The target is a GFA family protein from Gammaproteobacteria.

Target sequence: MKPRHKGSCLCGKVHYEITGECQSLYLCHCHRCQKGSGSVHGANLFAQDASLTWIQGAASVTTYHHPGTLHVRSFCRHCGSALPSVDDRSGWVTVPAGSLDTPVPISVTAKIFTASRGEWVKSADEAPSFDALPQSEGQ

Starting nanobody, numbered sequentially along the chain: QVQLQESGGGLVEAGGSLRLSCLGSGLVDRLSFTGWFRQAPGKEREFVASIVRSSGRLNYADSVKGRFTISRDNAKNTVYLQMSSLKPEDTAVYYCAGYIEATREVWGQGTQVTVSS

Folding the sequences together gives this model.
């Protein structure tokens, strides 16, 4: 039996299901993924020959095809949450890992395009960590 | 690193045939698919045909279905586009393209196909 993975957008209007195995999870630092996430990298699951089903809210999904490239990005038009894309030409389903409601099924395969990483990120591990919001520390 | 190089373009009369070749070099096993795209002057680049590496599944744009055939020769790292019943509307620069591990595309330099009436 093929594994099933479920996810949704923040506002709850879109729900999806992926049926099939995921082969890789990349943390991609390229400029396309930075622009798409508004962050340091995208977290992209790739599933070859898997199927994507829109359980709810398919009409609320917007898909952007970046001109001159094969890059595709899908999102909820109401809340902006990243959502899966299917490319029938390649046979890949691309899943934003953060959009999943079920467990992320595999470990990170690699960090890629790290040469494009934003300068502001290079010292991130040096920043203080807090379990929740920072607390007053007498500073 | 993957490089793609097209060949076989040229001038052909309407109704004629032409075979394009796409030679892959480097780490070609990392391509998830190989396909053909074309761009006519003043138009956006459009999909023509592809073959998925893992399954061998073929895909064709509606405008070429029944006239074009994509195939591959893995021993030569070459993907072919056999074009027949060519129309003036098929005139374009034809690009070979592939997707590296579903993360980034790679393109060839392009080969001109001109179909005269």
């Amino acid at each position: 039996m093929k594994p099933r993975h479920k996810g949704s957008c923040l506002c709850g209007k879109v729900h999806y299901e992926i049926t099939g195995e995921c082969q890789s999870l990349y943390l991609c630092h390229c400029h396309r993924c930075q622009k798409g996430s508004g962050s340091v990298h995208g977290a992209n699951l790739f599933a070859q020959d898997a199927s994507l089903t829109w359980i709810q809210g398919a009409a609320s999904v917007t898909t952007y095809h970046h001109p001159g490239t094969l890059h595709v990005r899908s999102f909820c038009r109401h809340c902006g949450s990243a959502l899966p894309s299917v490319d029938d030409r390649s046979g890949w389903v691309t899943v934003p890992a953060g959009s999943l409601d079920t467990p992320v099924p595999i470990s990170v395969t690699a960090k890629i395009f790290t040469a494009s990483r934003g300068e502001w990120v290079k010292s991130a591990d040096e920043a203080p960590s807090f379990d929740a919001l920072p607390q007053s520390e007498g500073q | 690193q993957v490089q793609l190089q097209e060949s076989g373009g040229g001038l052909v009369e309407a109704g004629g045939s032409l075979r394009l070749s796409c030679l892959g070099s480097g780490l070609v096993d990392r391509l998830s698919f190989t396909g053909w795209f074309r761009q006519a002057p003043g138009k956006e680049r459009e999909f023509v045909a592809s073959i998925v590496r893992s399954s061998g599944r073929l895909n064709y744009a509606d405008s070429v279905k029944g006239r074009f055939t994509i195939s591959r020769d893995n021993a030569k790292n070459t993907v072919y586009l056999q074009m027949s019943s060519l129309k003036p509307e098929d005139t374009a620069v034809y690009y070979c393209a592939g997707y590296i591990e579903a993360t980034r595309e790679v393109w060839g330099q392009g080969t001109q196909v001109t179909v005269s009436s």

Every structure and effect on binding described here is computed, not measured.

The first mutant combines Tyr99Asn, Thr103Val and Arg104Thr in the binder's CDR3. Tyr99 contacts target Leu70, Thr103 rests against target Tyr26, Phe46 and Ile112, and Arg104 lies by target Arg32 and Phe113. The result is a predicted gain and becomes the running best. Asn99 still touches Leu70, Val103 keeps threonine's partners, and Thr104 makes no lasting contact. Swapping a hydroxyl for a methyl plausibly suits that greasy patch, though no mutation is isolated.

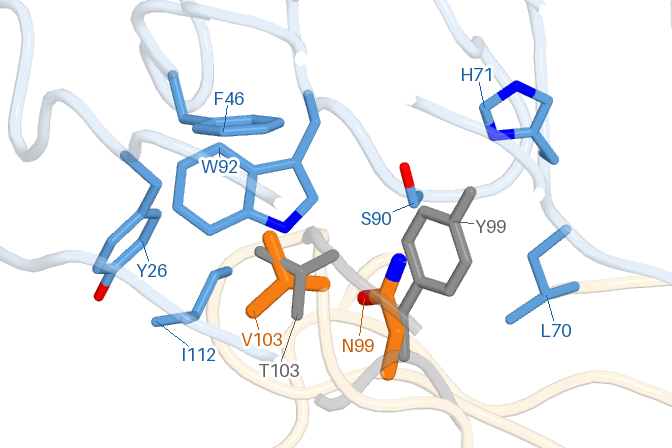
Thr103Val and Tyr99Asn near target Tyr26, Phe46, Leu70 and Ile112, with old side chains gray, new ones orange and target residues blue. Only one of the repeated predictions is pictured each time, with dashes for its possible hydrogen bonds; some don't hold up in repeat predictions, and the text doesn't count them.

Next, Val52Tyr changes a CDR2 residue touching target Ser90, while Asn99Lys changes one touching target Leu70. A large predicted loss follows. Tyr52 adds a hydrogen bond to the target's Gly91 backbone, and Lys99 one to Leu70's. These contacts don't explain the loss, though burying lysine's charge could be costly.

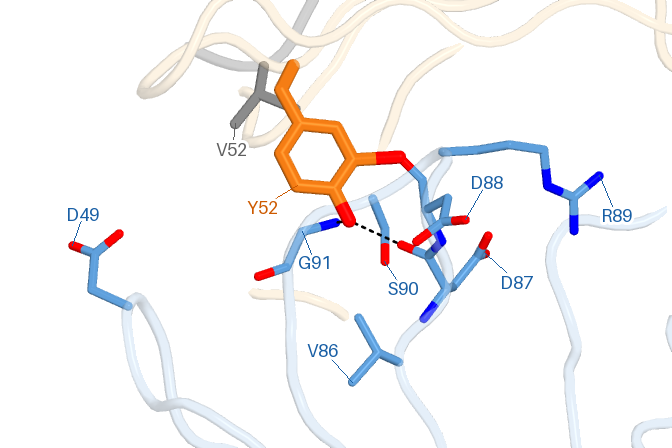
Val52Tyr beside target Ser90 and Gly91.

Phe33Leu shrinks a CDR1 residue lying against target Leu70, Arg89 and Ser90, and Val103Gln alters the contact with target Tyr26, Phe46 and Ile112. The predicted loss is large. Leu33 keeps the same partners, while Gln103 leaves Tyr26, reaches target Cys28 and hydrogen-bonds to target Asn44. A polar amide may be poor compensation for nonpolar packing.

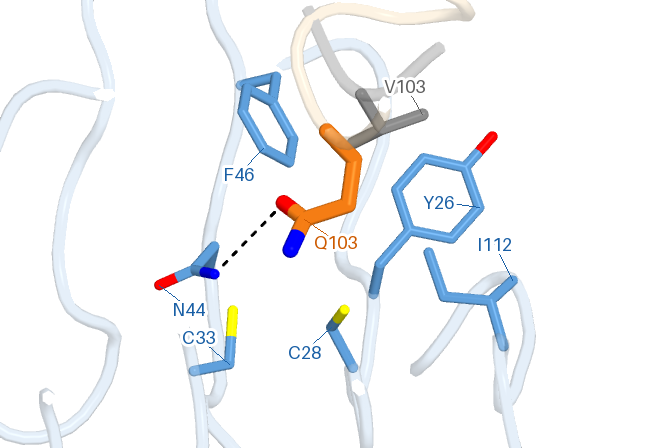
Val103Gln among target Tyr26, Cys28, Asn44, Phe46 and Ile112.

Phe33Asn, Ser50Tyr and Asn59Lys all face the target's Asp88–Ser90 loop. Phe33 leans on it, while Ser50 and Asn59 hydrogen-bond to the backbone of Arg89 and Asp88, respectively. This brings a large predicted loss. The model cannot place the nanobody reliably, so any cause, such as crowding by Tyr50, is a guess.

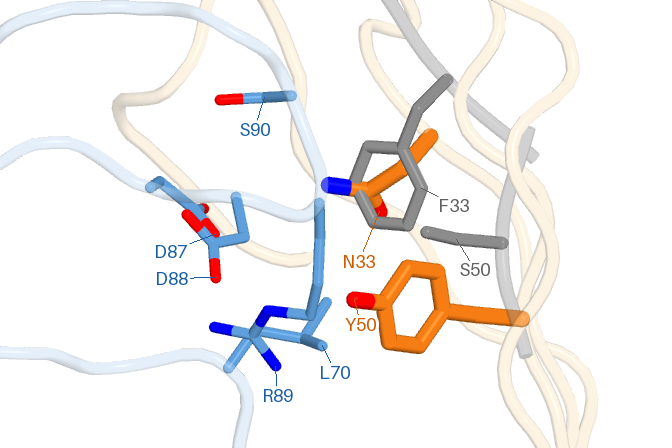
Phe33Asn and Ser50Tyr near target Leu70, Arg89 and Ser90.

Phe33Leu returns with Ser50Thr and Ala102Trp. Phe33 and Ser50 both touch target Arg89, and Ala102 sits against target Phe46 and Trp92. Together they give a large predicted loss. Thr50 behaves like serine, but Leu33 loses Arg89, Trp102 spreads to target Ser90, and binder Ser32 comes off Trp92. The bulky indole may be displacing CDR1.

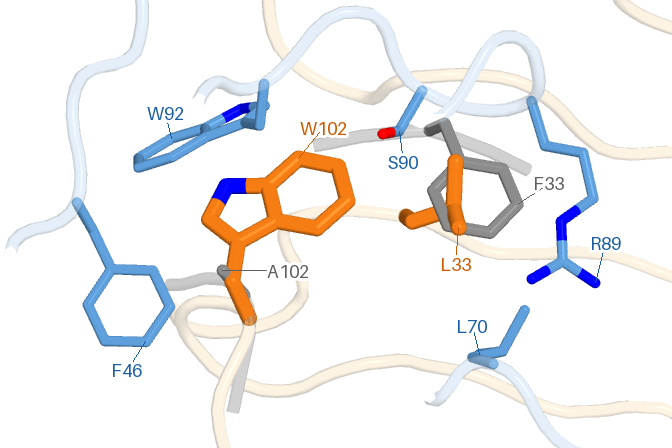
Phe33Leu and Ala102Trp with target Phe46, Leu70, Arg89 and Trp92.

In the mutant carrying Arg53Asn, Arg57Gln and Val103Ala, the outgoing Arg53 has no stable partner, Arg57 hydrogen-bonds to the target's Asp88 backbone, and Val103 fills its hydrophobic patch. There is a predicted loss. Asn53 stays uninvolved, Gln57 only grazes Asp88, and Ala103 hardly reaches target Ile112 and Phe113. Either the missing bond or the underfilled patch could be responsible.

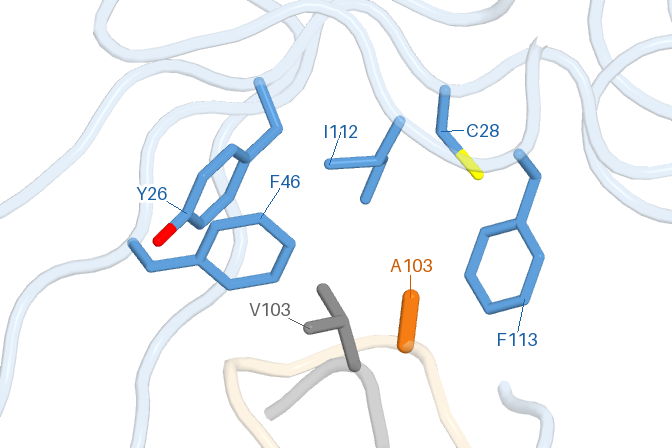
Val103Ala facing target Tyr26, Phe46, Ile112 and Phe113.

Ser54Arg replaces a CDR2 hydrogen-bond partner of target Asp49, and Thr104Arg restores the original residue where threonine has no lasting contact. The pair yields a predicted gain and is carried forward. Arg54 just brushes target Gln48, Arg104 finds no consistent partner, and binder Glu105 picks up target Thr69. These contacts offer little explanation.

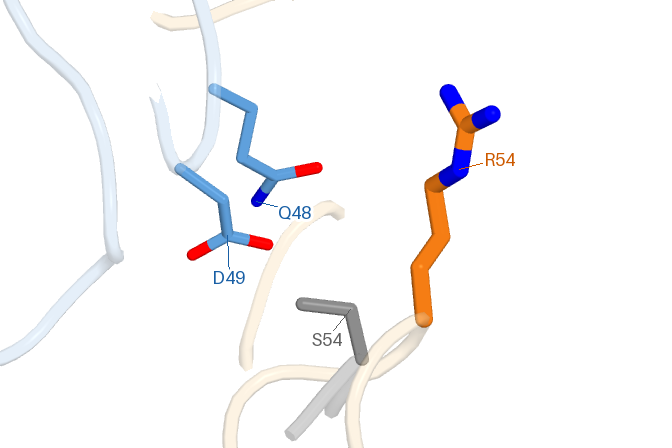
Ser54Arg near target Gln48 and Asp49.

Val52Asn puts an amide where valine touches target Ser90, and Arg104Glu reverses the charge of an unengaged side chain. Predicted binding is essentially unchanged, so the running best stands. Asn52 hydrogen-bonds to the backbone of target Arg89 and Ser90, but binder Ser50 and Asn59 lose their bonds to that loop, suggesting an even trade. Glu104 remains unengaged.

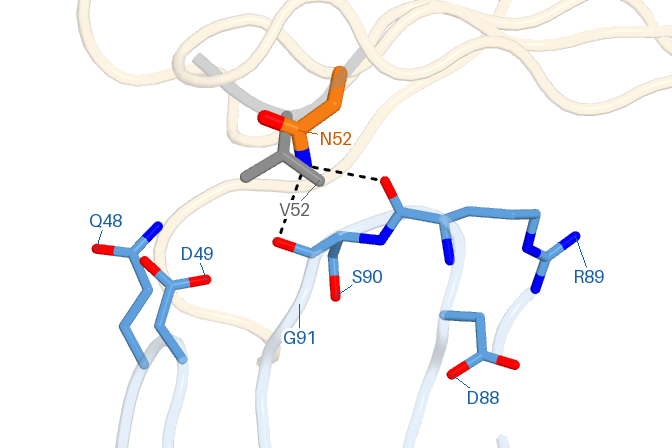
Val52Asn beside target Arg89 and Ser90.

Phe33Tyr, Ser55Tyr and Ala102Gly come next. Phe33 contacts target Leu70, Arg89 and Ser90, Ser55 skims target Asp49, and Ala102 meets target Phe46 and Trp92. The model returns a large predicted loss. No dependable binding geometry emerges, leaving the cause open, although glycine removes a packing methyl and may loosen CDR3.

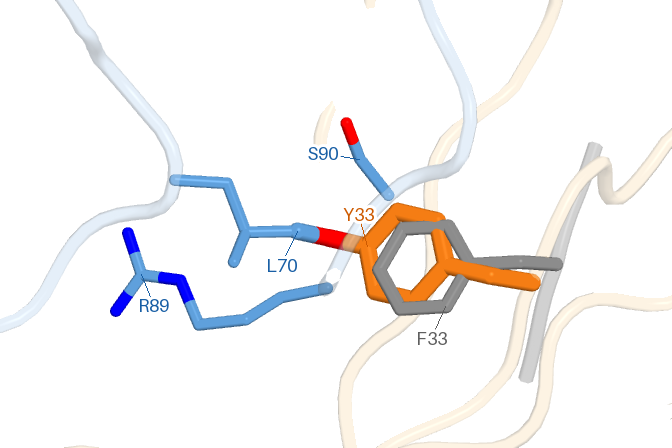
Phe33Tyr near target Leu70, Arg89 and Ser90.

Asn99Tyr, Glu101Gly and Val103Tyr rework CDR3. In the running best, Asn99 hydrogen-bonds to target Trp92, Glu101 hydrogen-bonds to target Tyr26, and Val103 packs against that same ring. A large loss is predicted. Tyr99 touches target Leu70, Gly101 gives up Tyr26 and bonds to Trp92 through its backbone, and Tyr103 misses target Phe46, perhaps because it is too big to settle in.

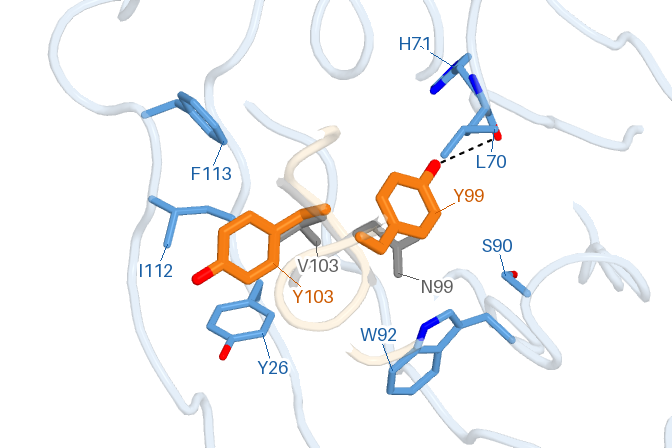
Val103Tyr and Asn99Tyr with target Tyr26, Leu70, Trp92 and Ile112.

Ser50Gly removes the side chain bonded to the target's Arg89 backbone, and Val52Asn again replaces the valine on target Ser90. This comes out as a predicted loss. Gly50 makes no lasting contact, Asn52 only skims the loop, and binder Asn59 and Asn99 lose their hydrogen bonds. Polar contacts seem to be surrendered with little in return.

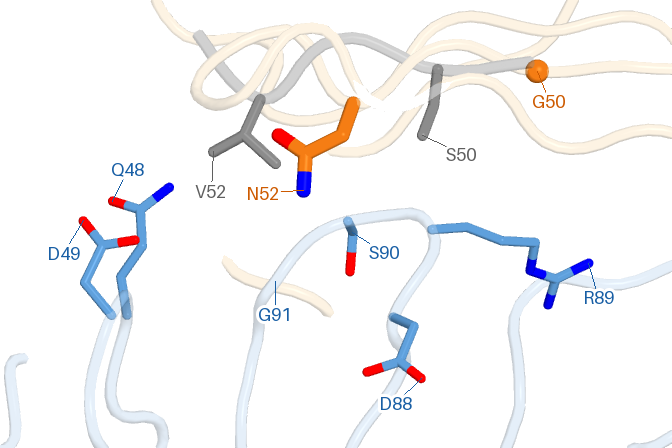
Val52Asn and Ser50Gly along target Asp88 to Gly91.

Ser55Lys, Ala102Met and Val103Trp enlarge the residues by target Asp49, by Phe46 and Trp92, and by Tyr26, Phe46 and Ile112, respectively. They produce a large predicted loss. Lys55 reaches Asp49 and Met102 keeps alanine's partners, but Trp103 trades Phe46 for target Phe113. As with tyrosine, a large ring seems to fit badly here.

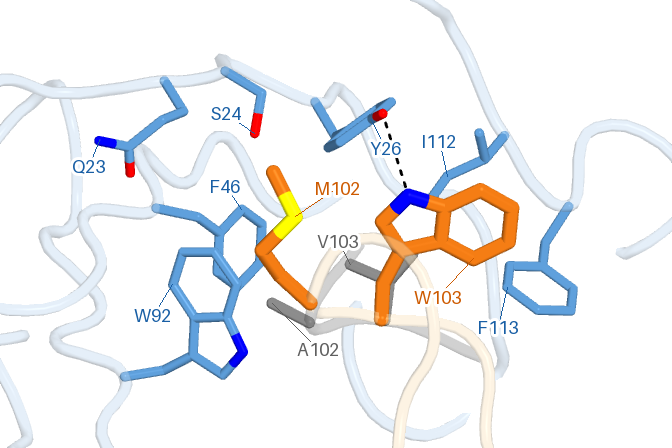
Val103Trp and Ala102Met near target Tyr26, Phe46, Trp92 and Phe113.

Another mutant joins Ser32His, Phe33Tyr and Val103Thr. Ser32 hydrogen-bonds to target Gln48 and Trp92, Phe33 covers target Leu70, Arg89 and Ser90, and Val103 occupies its usual patch. The outcome is a large predicted loss. His32 drops the bond to Trp92, Tyr33 loses Arg89, and Thr103 loses target Tyr26. Added polarity at 33 and 103 may hurt, but histidine could share the blame.

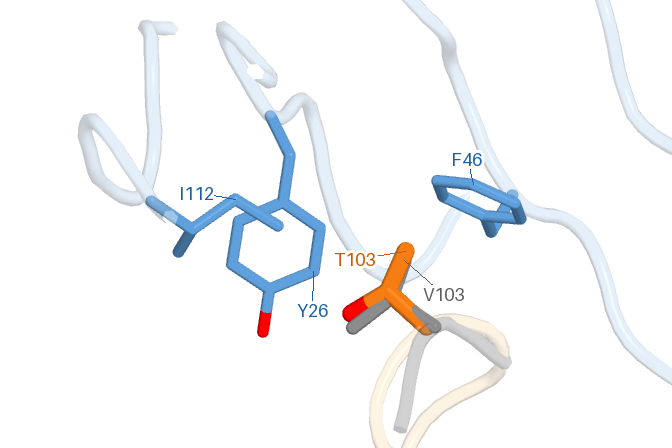
Val103Thr beside target Tyr26, Phe46 and Ile112.

Phe33Leu is now combined with Asn99Leu and Glu101Lys, affecting contacts with target Arg89, Trp92 and Tyr26, respectively. A predicted loss results. Leu99 settles against target Leu70, but Leu33 loses Arg89 and Lys101 scarcely touches Tyr26. Those weakened contacts could mask any benefit from leucine at 99.

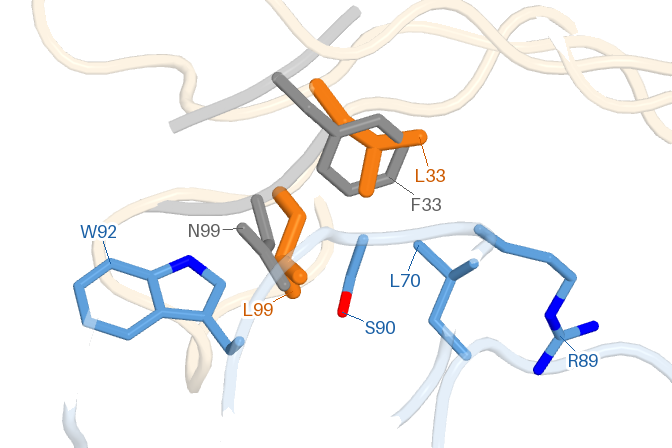
Phe33Leu and Asn99Leu with target Leu70, Arg89, Ser90 and Trp92.

Ser50Gly and Val52Asn, replacing contacts with target Arg89 and Ser90, are tried again with Asn99Leu, which removes a hydrogen bond to target Trp92. This gives a predicted gain and a new running best. Gly50 has no stable partner, Leu99 packs against target Leu70, and Asn52 hydrogen-bonds to target Gln48, Asp49 and the Ser90 backbone. Since the same CDR2 pair fared worse with Asn99, Leu99 makes the difference in this background. It probably suits its hydrophobic neighbor and may help seat Asn52.

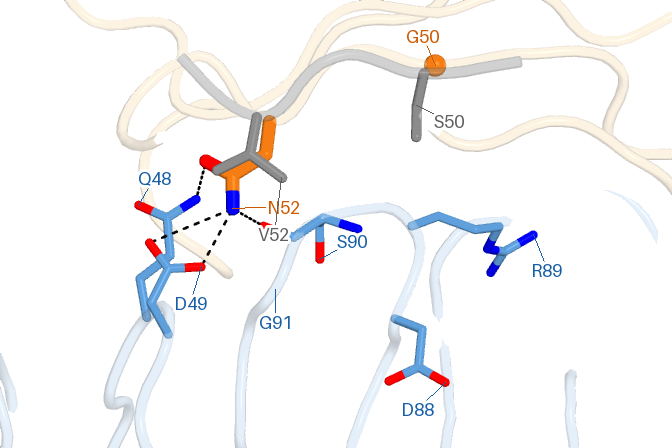
Val52Asn and Ser50Gly near target Gln48, Asp49, Arg89 and Ser90.

Arg54Gln, Ser55Thr and Asn59Lys change CDR2 residues that touch target Gln48, graze Asp49 and touch Arg89, respectively. The effect is a predicted loss. Gln54 and Thr55 keep similar contacts and Lys59 forms a salt bridge with target Asp88, but binder Asn52 loses its bond to Asp49 and its packing against Ser90. The new ion pair apparently does not repay that disruption.

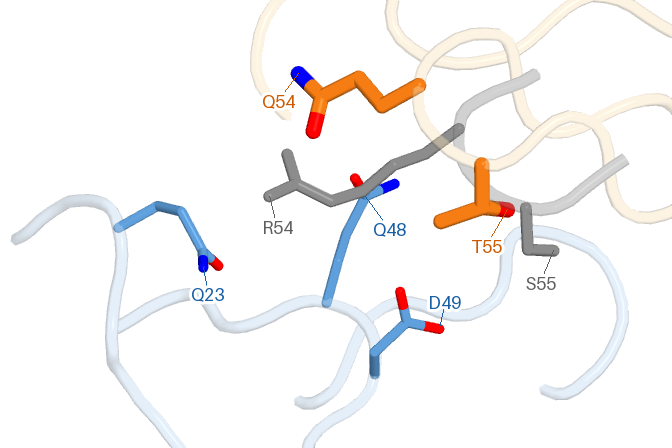
Arg54Gln and Ser55Thr near target Gln48 and Asp49.

The best design overall carries Ser50Gly, Val52Asn, Ser54Arg, Tyr99Leu and Thr103Val, a large predicted gain over the start with a confidently modelled interface.

Final sequence: QVQLQESGGGLVEAGGSLRLSCLGSGLVDRLSFTGWFRQAPGKEREFVAGINRRSGRLNYADSVKGRFTISRDNAKNTVYLQMSSLKPEDTAVYYCAGLIEAVREVWGQGTQVTVSS

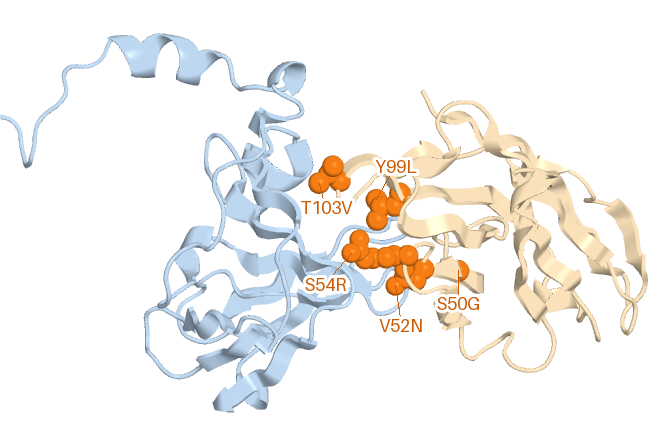
The final complex, with the target pale blue, the binder pale orange and side chains that differ from the start as orange spheres.

For this target, the predictions favor compact nonpolar side chains in CDR3: Val103 against target Tyr26, Phe46 and Ile112, Ala102 against Phe46 and Trp92, and Leu99 against Leu70. They also favor Phe33 spanning target Leu70, Arg89 and Ser90. Every mutant that replaces Phe33, Ala102 or Val103 shows a predicted loss, though always alongside other mutations.

Around that core, the preferred polar contacts are binder Ser32 to target Gln48 and Trp92, Glu101 to Tyr26, and Glu105's salt bridge to Arg32. Asn52 serves target Gln48, Asp49 and Ser90 best when accompanied by Gly50 and Leu99, with Arg54 nearby on Gln48. Binder framework residues Phe37, Glu44, Arg45 and Trp107 cover the target's Pro67–Leu70 loop.

The predictions argue against bulky residues at 102 or 103, polar ones at 33 or 103, and giving up Glu101. An extra hydrogen bond or salt bridge is no guarantee of a predicted gain, especially when neighboring contacts are lost to make it.